Student: The target is a bacterial DUF2853 family protein: MADWAADVKKYAPDADDTVIAGIVKHCGIALQSADSSLVSFSDPAELARVRESFLKKKLGLTEDDASLDAAISSVGAKLAGTSRRNRVTVYYLLADHFGKLSLFG

The starting design is a 64-residue minibinder: SAEEAEIARLERLLREYRRELAALKARPDADDKANADRIIWLEFNIEIIERLLQKKYARQARRQ

This is the structural model for those sequences.
Amino acid sequence: MADWAADVKKYAPDADDTVIAGIVKHCGIALQSADSSLVSFSDPAELARVRESFLKKKLGLTEDDASLDAAISSVGAKLAGTSRRNRVTVYYLLADHFGKLSLFG
Amino acid sequence: SAEEAEIARLERLLREYRRELAALKARPDADDKANADRIIWLEFNIEIIERLLQKKYARQARRQ
Repeated sequence: MADWAADVKKYAPDADDTVIAGIVKHCGIALQSADSSLVSFSDPAELARVRESFLKKKLGLTEDDASLDAAISSVGAKLAGTSRRNRVTVYYLLADHFGKLSLFG
Repeated sequence: SAEEAEIARLERLLREYRRELAALKARPDADDKANADRIIWLEFNIEIIERLLQKKYARQARRQ
């Protein structure tokens, strides 16, 4: 079983385990496959899905696409030191960026 | 095979989630927070299952 919380805490040491568990629950079936448990920052279709599904629908954000894409790019930059970008960690850092962690805890 | 069993499992789960999603969207209280949250979850997870199945079908076709 992968330790999703350990990876989140590499980038957010103060992360609340209850919030992380809520994000794991949201990810659902995505975490049962190695490929779908990662987010490819080189795949524009994947990043558009993060913007439309997670940022707009789950987080309820109404900022324009350019602002949302800039936030995704900023998270990608924080994760540039690794080739394997866990979906749980990406979603945690995005929710933190927009002040939406309480949706999960 | 294990791959075939996993495909069958995902296909059953996809049918079940699609059925639940349609039922929730038809409810007059679909906009209540708990129902709206479940709809969002179902939509995301259905999309994931569809992509997982598409990849698995493509792998099977290449092996034939």

Where do they meet?

Tutor: The binder's second helix lies across a mostly helical site. The target offers a largely nonpolar patch around Cys27, Ile29, Ala30 and Tyr91, bordered by charges including Asp35, Glu46, Arg49, Lys57 and Lys58. All structures and binding changes here are computed, not measured. Each candidate mutates the baseline, the best binder so far.

Student: Does the variant with Ile40 to Lys and Lys55 to Phe hold on more tightly?

Tutor: Seemingly not; its predicted grip loosens sharply, and no reliable complex emerges. Ile40 rests against the target's Lys58, where another lysine may be repelled. Lys55 only grazes the target's Asp35, though its mutation could also contribute.

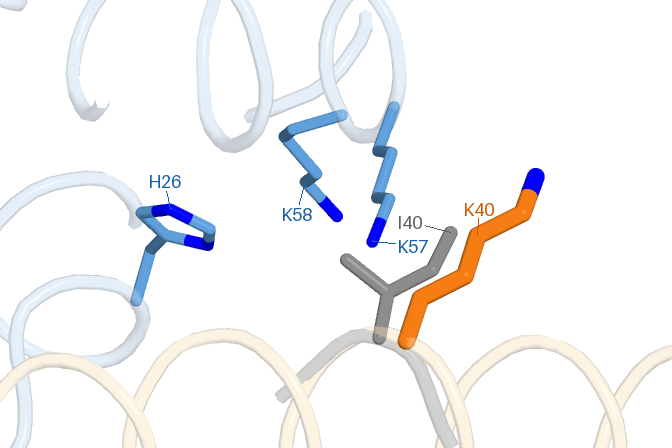
Ile40 to Lys near the target's Lys57 and Lys58, with the old side chain gray, the new orange and the target blue. Here and below, any dashes link polar atoms that lie close in one sampled model; the text follows the consensus of the predictions, so the two can differ.

Student: What are Phe44 to Glu and Glu47 to Leu likely to do to binding?

Tutor: Likely diminish it greatly; the binder's placement becomes uncertain. Phe44 nestles against the target's Cys27, Ala30 and Tyr91, probably a costly place to bury a charge. Leucine also gives up Glu47's salt bridge to the target's Arg49.

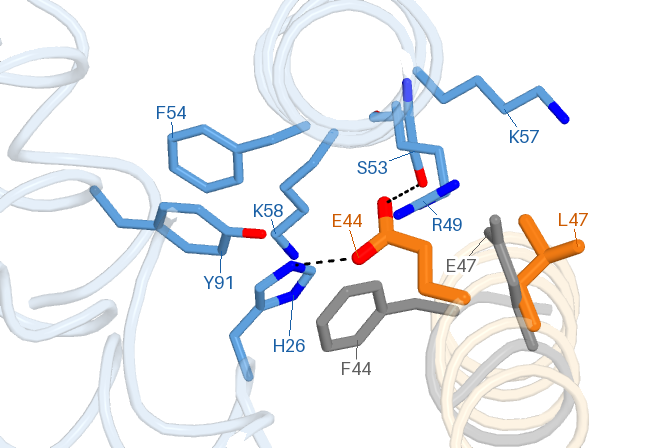
Phe44 to Glu and Glu47 to Leu, with the target's Arg49 and Tyr91.

Student: Any binding benefit from Ile48 to Trp and Leu52 to Thr?

Tutor: None. The pair is a large predicted liability, leaving no dependable arrangement. Ile48 fits against the target's Ile29 and Ala30, and Leu52 against its Ser33. Tryptophan may crowd the first spot while threonine underfills the second.

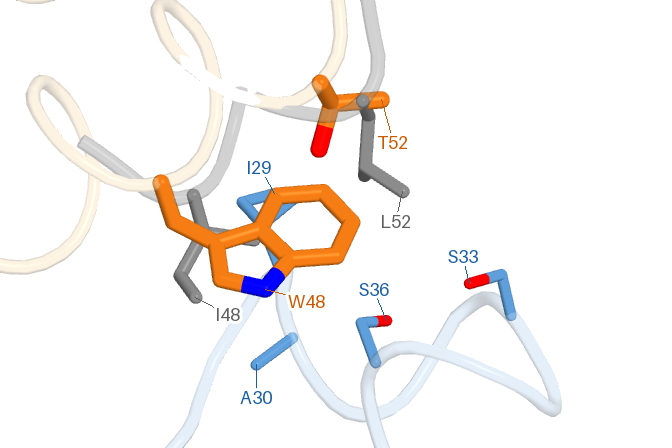
Ile48 to Trp and Leu52 to Thr, with the target's Ile29, Ala30 and Ser33.

Student: Do Leu10 to Phe and Leu52 to Lys tighten the hold?

Tutor: Seemingly not; the modelled grip loosens. Phe10 leans on the target's Ile29, which leucine only brushes. Lys52 trades packing for a hydrogen bond with the target's Ser33, and Lys55 gains a salt bridge to its Asp35. These gains don't explain the decline.

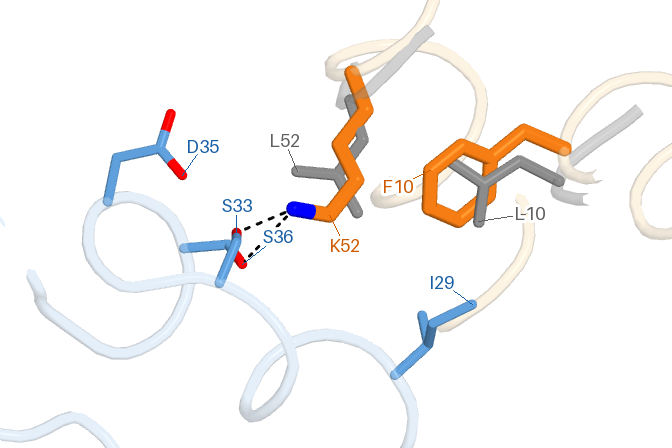
Leu10 to Phe and Leu52 to Lys, with the target's Ile29, Ser33 and Asp35.

Student: What are Glu47 to Arg and Lys55 to Arg likely to do?

Tutor: Likely diminish binding greatly, with no trustworthy complex. Arg47 would put a positive charge beside the target's Arg49, glutamate's salt-bridge partner. Repulsion is plausible, but the bulkier Arg55 near the target's Asp35 may matter too.

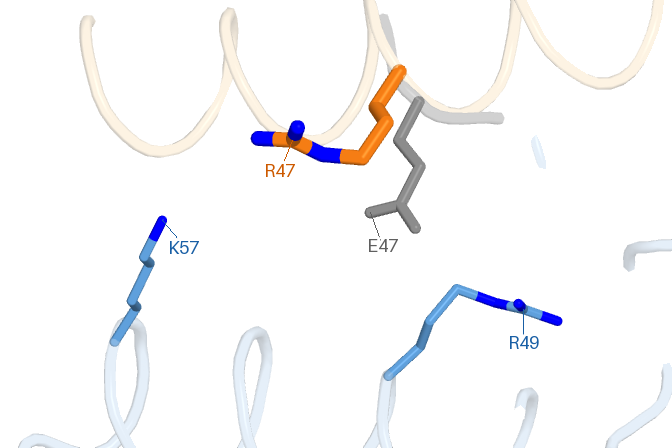
Glu47 to Arg, with the target's Arg49 and Lys57.

Student: Any benefit from Glu47 to Ile and Leu52 to Tyr?

Tutor: None. They're a severe predicted liability, and the docking is unsettled. Isoleucine offers the target's Arg49 no polar partner, and tyrosine may be too bulky for leucine's place against its Ser33.

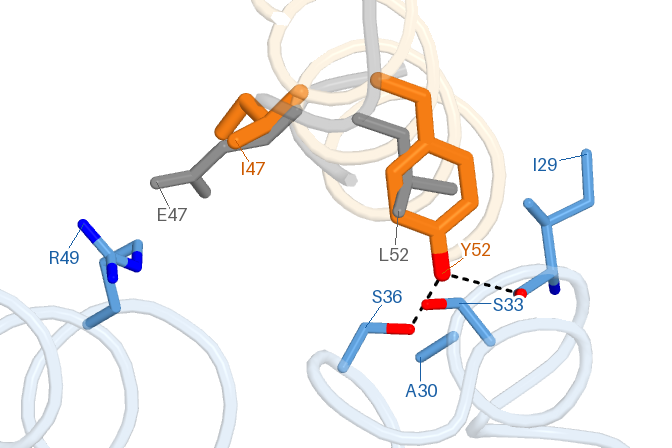
Glu47 to Ile and Leu52 to Tyr, with the target's Arg49 and Ser33.

Student: Does the variant with Leu10 to Phe and Leu52 to Phe grip more tightly?

Tutor: Seemingly not; its predicted grip loosens. Phe10 again meets the target's Ile29 and Phe52 keeps the contact with its Ser33, but Ile40 loses its Lys58 partner. The rings may shift the helix. Both Phe10 candidates decline, though both also replace Leu52.

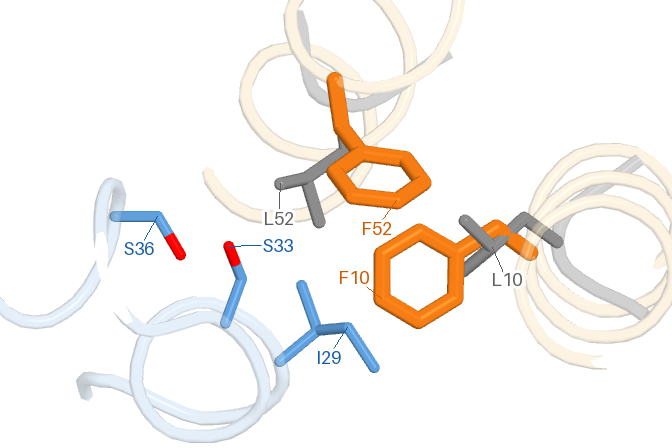
Leu10 to Phe and Leu52 to Phe, with the target's Ile29 and Ser33.

Student: What are Lys25 to Arg and Glu47 to Gln likely to do?

Tutor: Likely enhance binding, so both enter the baseline. Gln47 lies against the target's Arg49 without the salt bridge, and Lys55 pairs with its Asp35. The binder's position 25 makes no lasting contact either way. A polar side chain of glutamate's size may suffice at 47, though neither mutation is isolated.

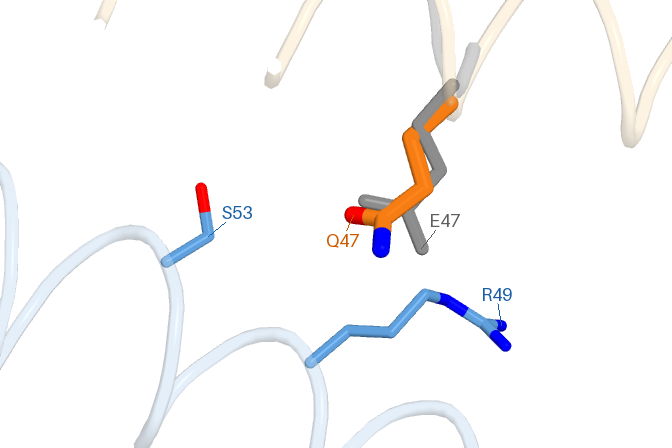
Glu47 to Gln, with the target's Arg49 and Ser53.

Student: Any benefit from Asn45 to Met and Gln47 to Glu?

Tutor: None. They're a large predicted liability, with no convincing placement. Asn45 touches the target's Ile29 and hydrogen-bonds to its backbone, a bond methionine cannot reproduce. Glu47 merely restores the starting residue beside the target's Arg49, so Met45 is the stronger suspect.

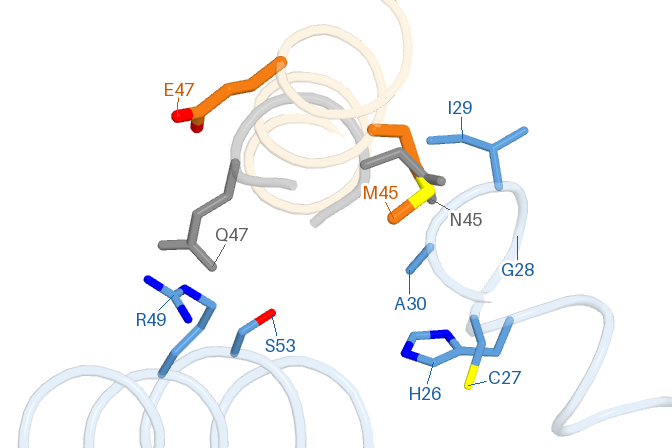
Asn45 to Met and Gln47 to Glu, with the target's Ile29 and Arg49.

Student: Do Phe44 to Tyr and Gln47 to Tyr strengthen the grip?

Tutor: Seemingly not; the modelled grip loosens drastically, and the complex is ill-defined. The added hydroxyl may not fit Phe44's niche by the target's Cys27 and Tyr91, or a ring at 47 may crowd its Arg49.

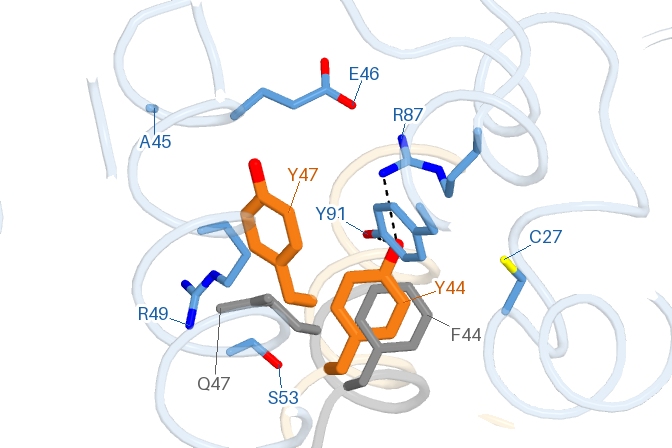
Phe44 to Tyr and Gln47 to Tyr, with the target's Cys27, Arg49 and Tyr91.

Student: What are Ala5 to Arg and Arg51 to Lys likely to do?

Tutor: Likely enhance binding, and both join the baseline. Lys51 keeps the salt bridge to the target's Glu46 and remains near its Arg49 and Arg87, but no longer presses against Arg49. That may ease crowding among positive charges. Position 5 has no stable contact before or after, yet could contribute indirectly.

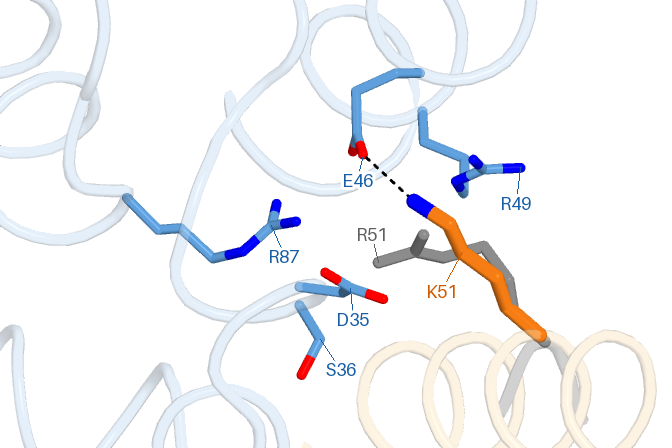
Arg51 to Lys, with the target's Glu46, Arg49 and Arg87.

Student: Any benefit from Arg9 to Ile and Lys55 to Arg?

Tutor: None. They're a major predicted liability, and the binder finds no clear position. In this baseline, Arg9 only skims the target's Ile29 and Gln32, while Lys55 forms a salt bridge with its Asp35. Arginine keeps that charge, so the contacts offer little explanation, although both Arg55 candidates fare badly.

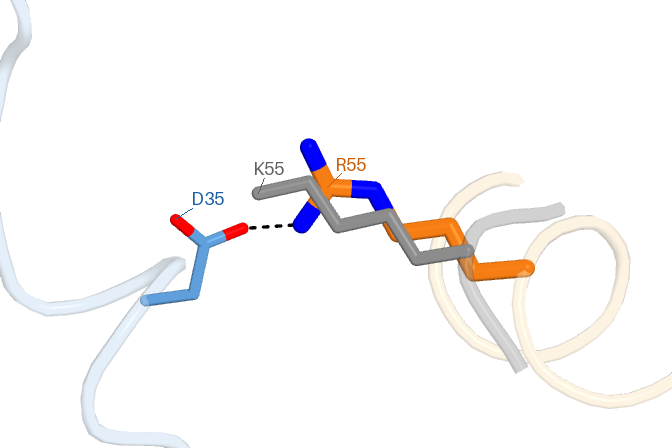
Lys55 to Arg, with the target's Asp35.

Student: Does the variant with Lys33 to Pro and Lys56 to His hold on more tightly?

Tutor: Seemingly yes, by prediction, and it becomes the baseline. Neither binder position touches the target steadily, before or after, but the binder's Asp37 gains a salt bridge to the target's Lys58. Proline may steady the start of the helix, or shedding positive charge may suit this lysine- and arginine-rich site.

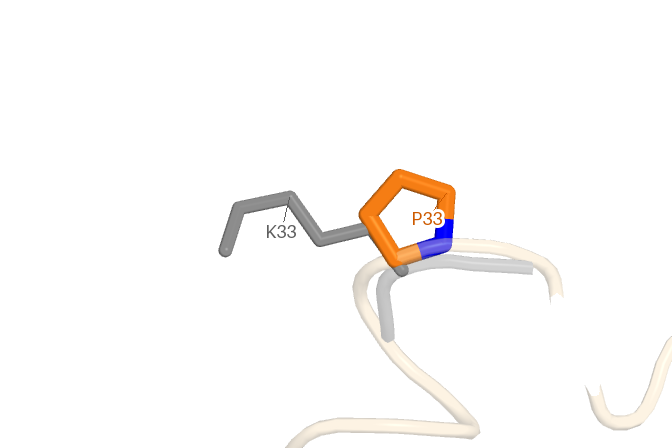
Lys33 to Pro, with no target residue near enough to draw.

Student: What are Asn45 to Thr and Ile48 to Ala likely to do?

Tutor: Likely diminish binding greatly; no reliable complex remains. Threonine may not reach the target's Ile29 backbone as asparagine does, and alanine would cover less of its Ile29 and Ala30.

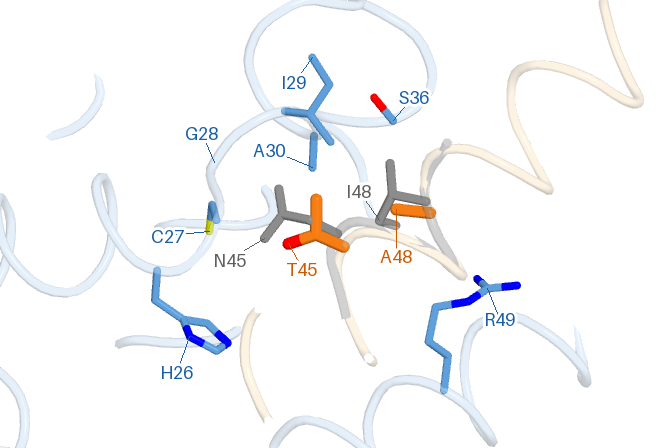
Asn45 to Thr and Ile48 to Ala, overlaid on the baseline's pose, with the target's Ile29 and Ala30.

Student: Any benefit from Asn45 to Gln and Arg59 to Ser?

Tutor: No predicted benefit, no real harm, so the baseline stays. Gln45 preserves both interactions with the target's Ile29 and adds a hydrogen bond to its His26 backbone. Leu10 now meets the target's Ile29 and Phe44 its His26, while position 59 still has no steady partner. Keeping an amide at 45 may be what matters.

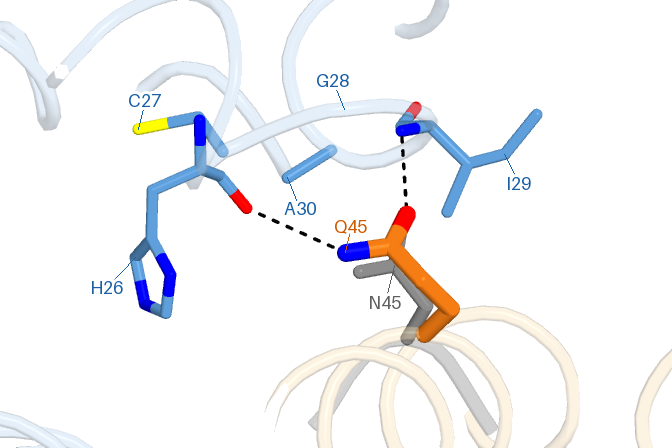
Asn45 to Gln, with the target's His26 and Ile29.

Student: Do Ile40 to Trp and Phe44 to Gly tighten the hold?

Tutor: Seemingly not; the predicted grip loosens greatly, with no settled arrangement. Glycine removes the ring lying against the target's Cys27, Arg49 and Tyr91, and may destabilize the helix. Tryptophan may also overfill Ile40's space beside the target's Lys57 and Lys58.

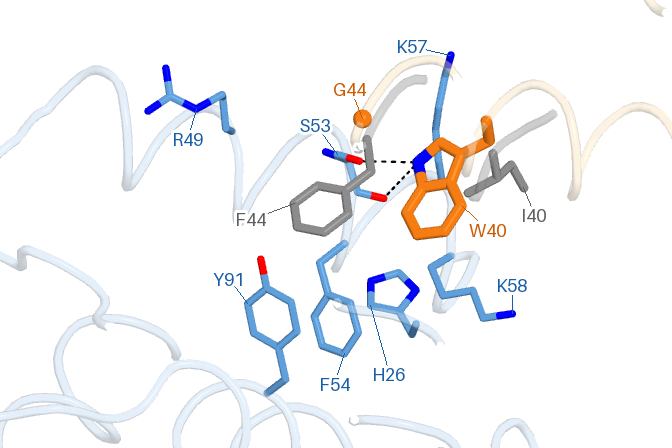
Ile40 to Trp and Phe44 to Gly, with the target's Lys57, Lys58 and Tyr91.

Student: Which design comes out best?

Tutor: The one carrying Ala5 to Arg, Lys25 to Arg, Lys33 to Pro, Glu47 to Gln, Arg51 to Lys and Lys56 to His. It is predicted to bind far better than the start, with a confidently modelled interface: SAEEREIARLERLLREYRRELAALRARPDADDPANADRIIWLEFNIQIIEKLLQKHYARQARRQ

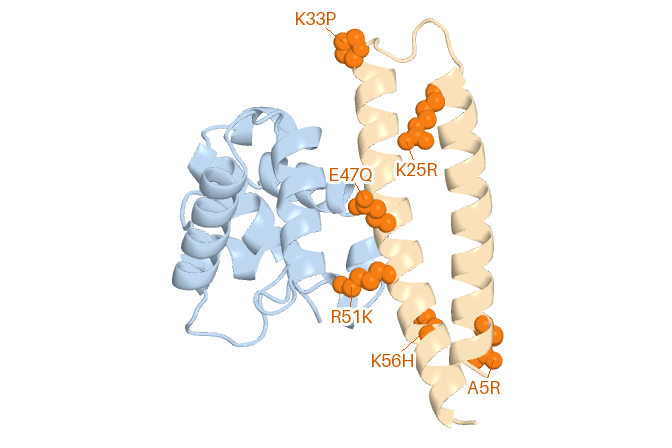
The final complex, target pale blue and binder pale orange, with mutated side chains as orange spheres.

Student: So what does this target want?

Tutor: The predictions favor keeping the binder's nonpolar core: Phe44 against the target's Cys27, Arg49 and Tyr91, Ile48 and Ile49 against its Ile29, Ile40 beside its Lys57 and Lys58, and Leu52 by its Ser33. They favor an amide at 45 for the target's Ile29 backbone, while Trp41, never varied, hydrogen-bonds to the backbone of its Lys25 and His26.

Around that core, they favor Gln47 beside the target's Arg49, Lys51 and Lys55 facing its Glu46 and Asp35, and Asp37 and Glu43 facing its Lys58 and Lys57. They disfavor resizing or charging the core, losing the amide at 45, and placing nonpolar, aromatic or positive side chains at 47. Because the mutations come in pairs, each single-position preference remains an inference.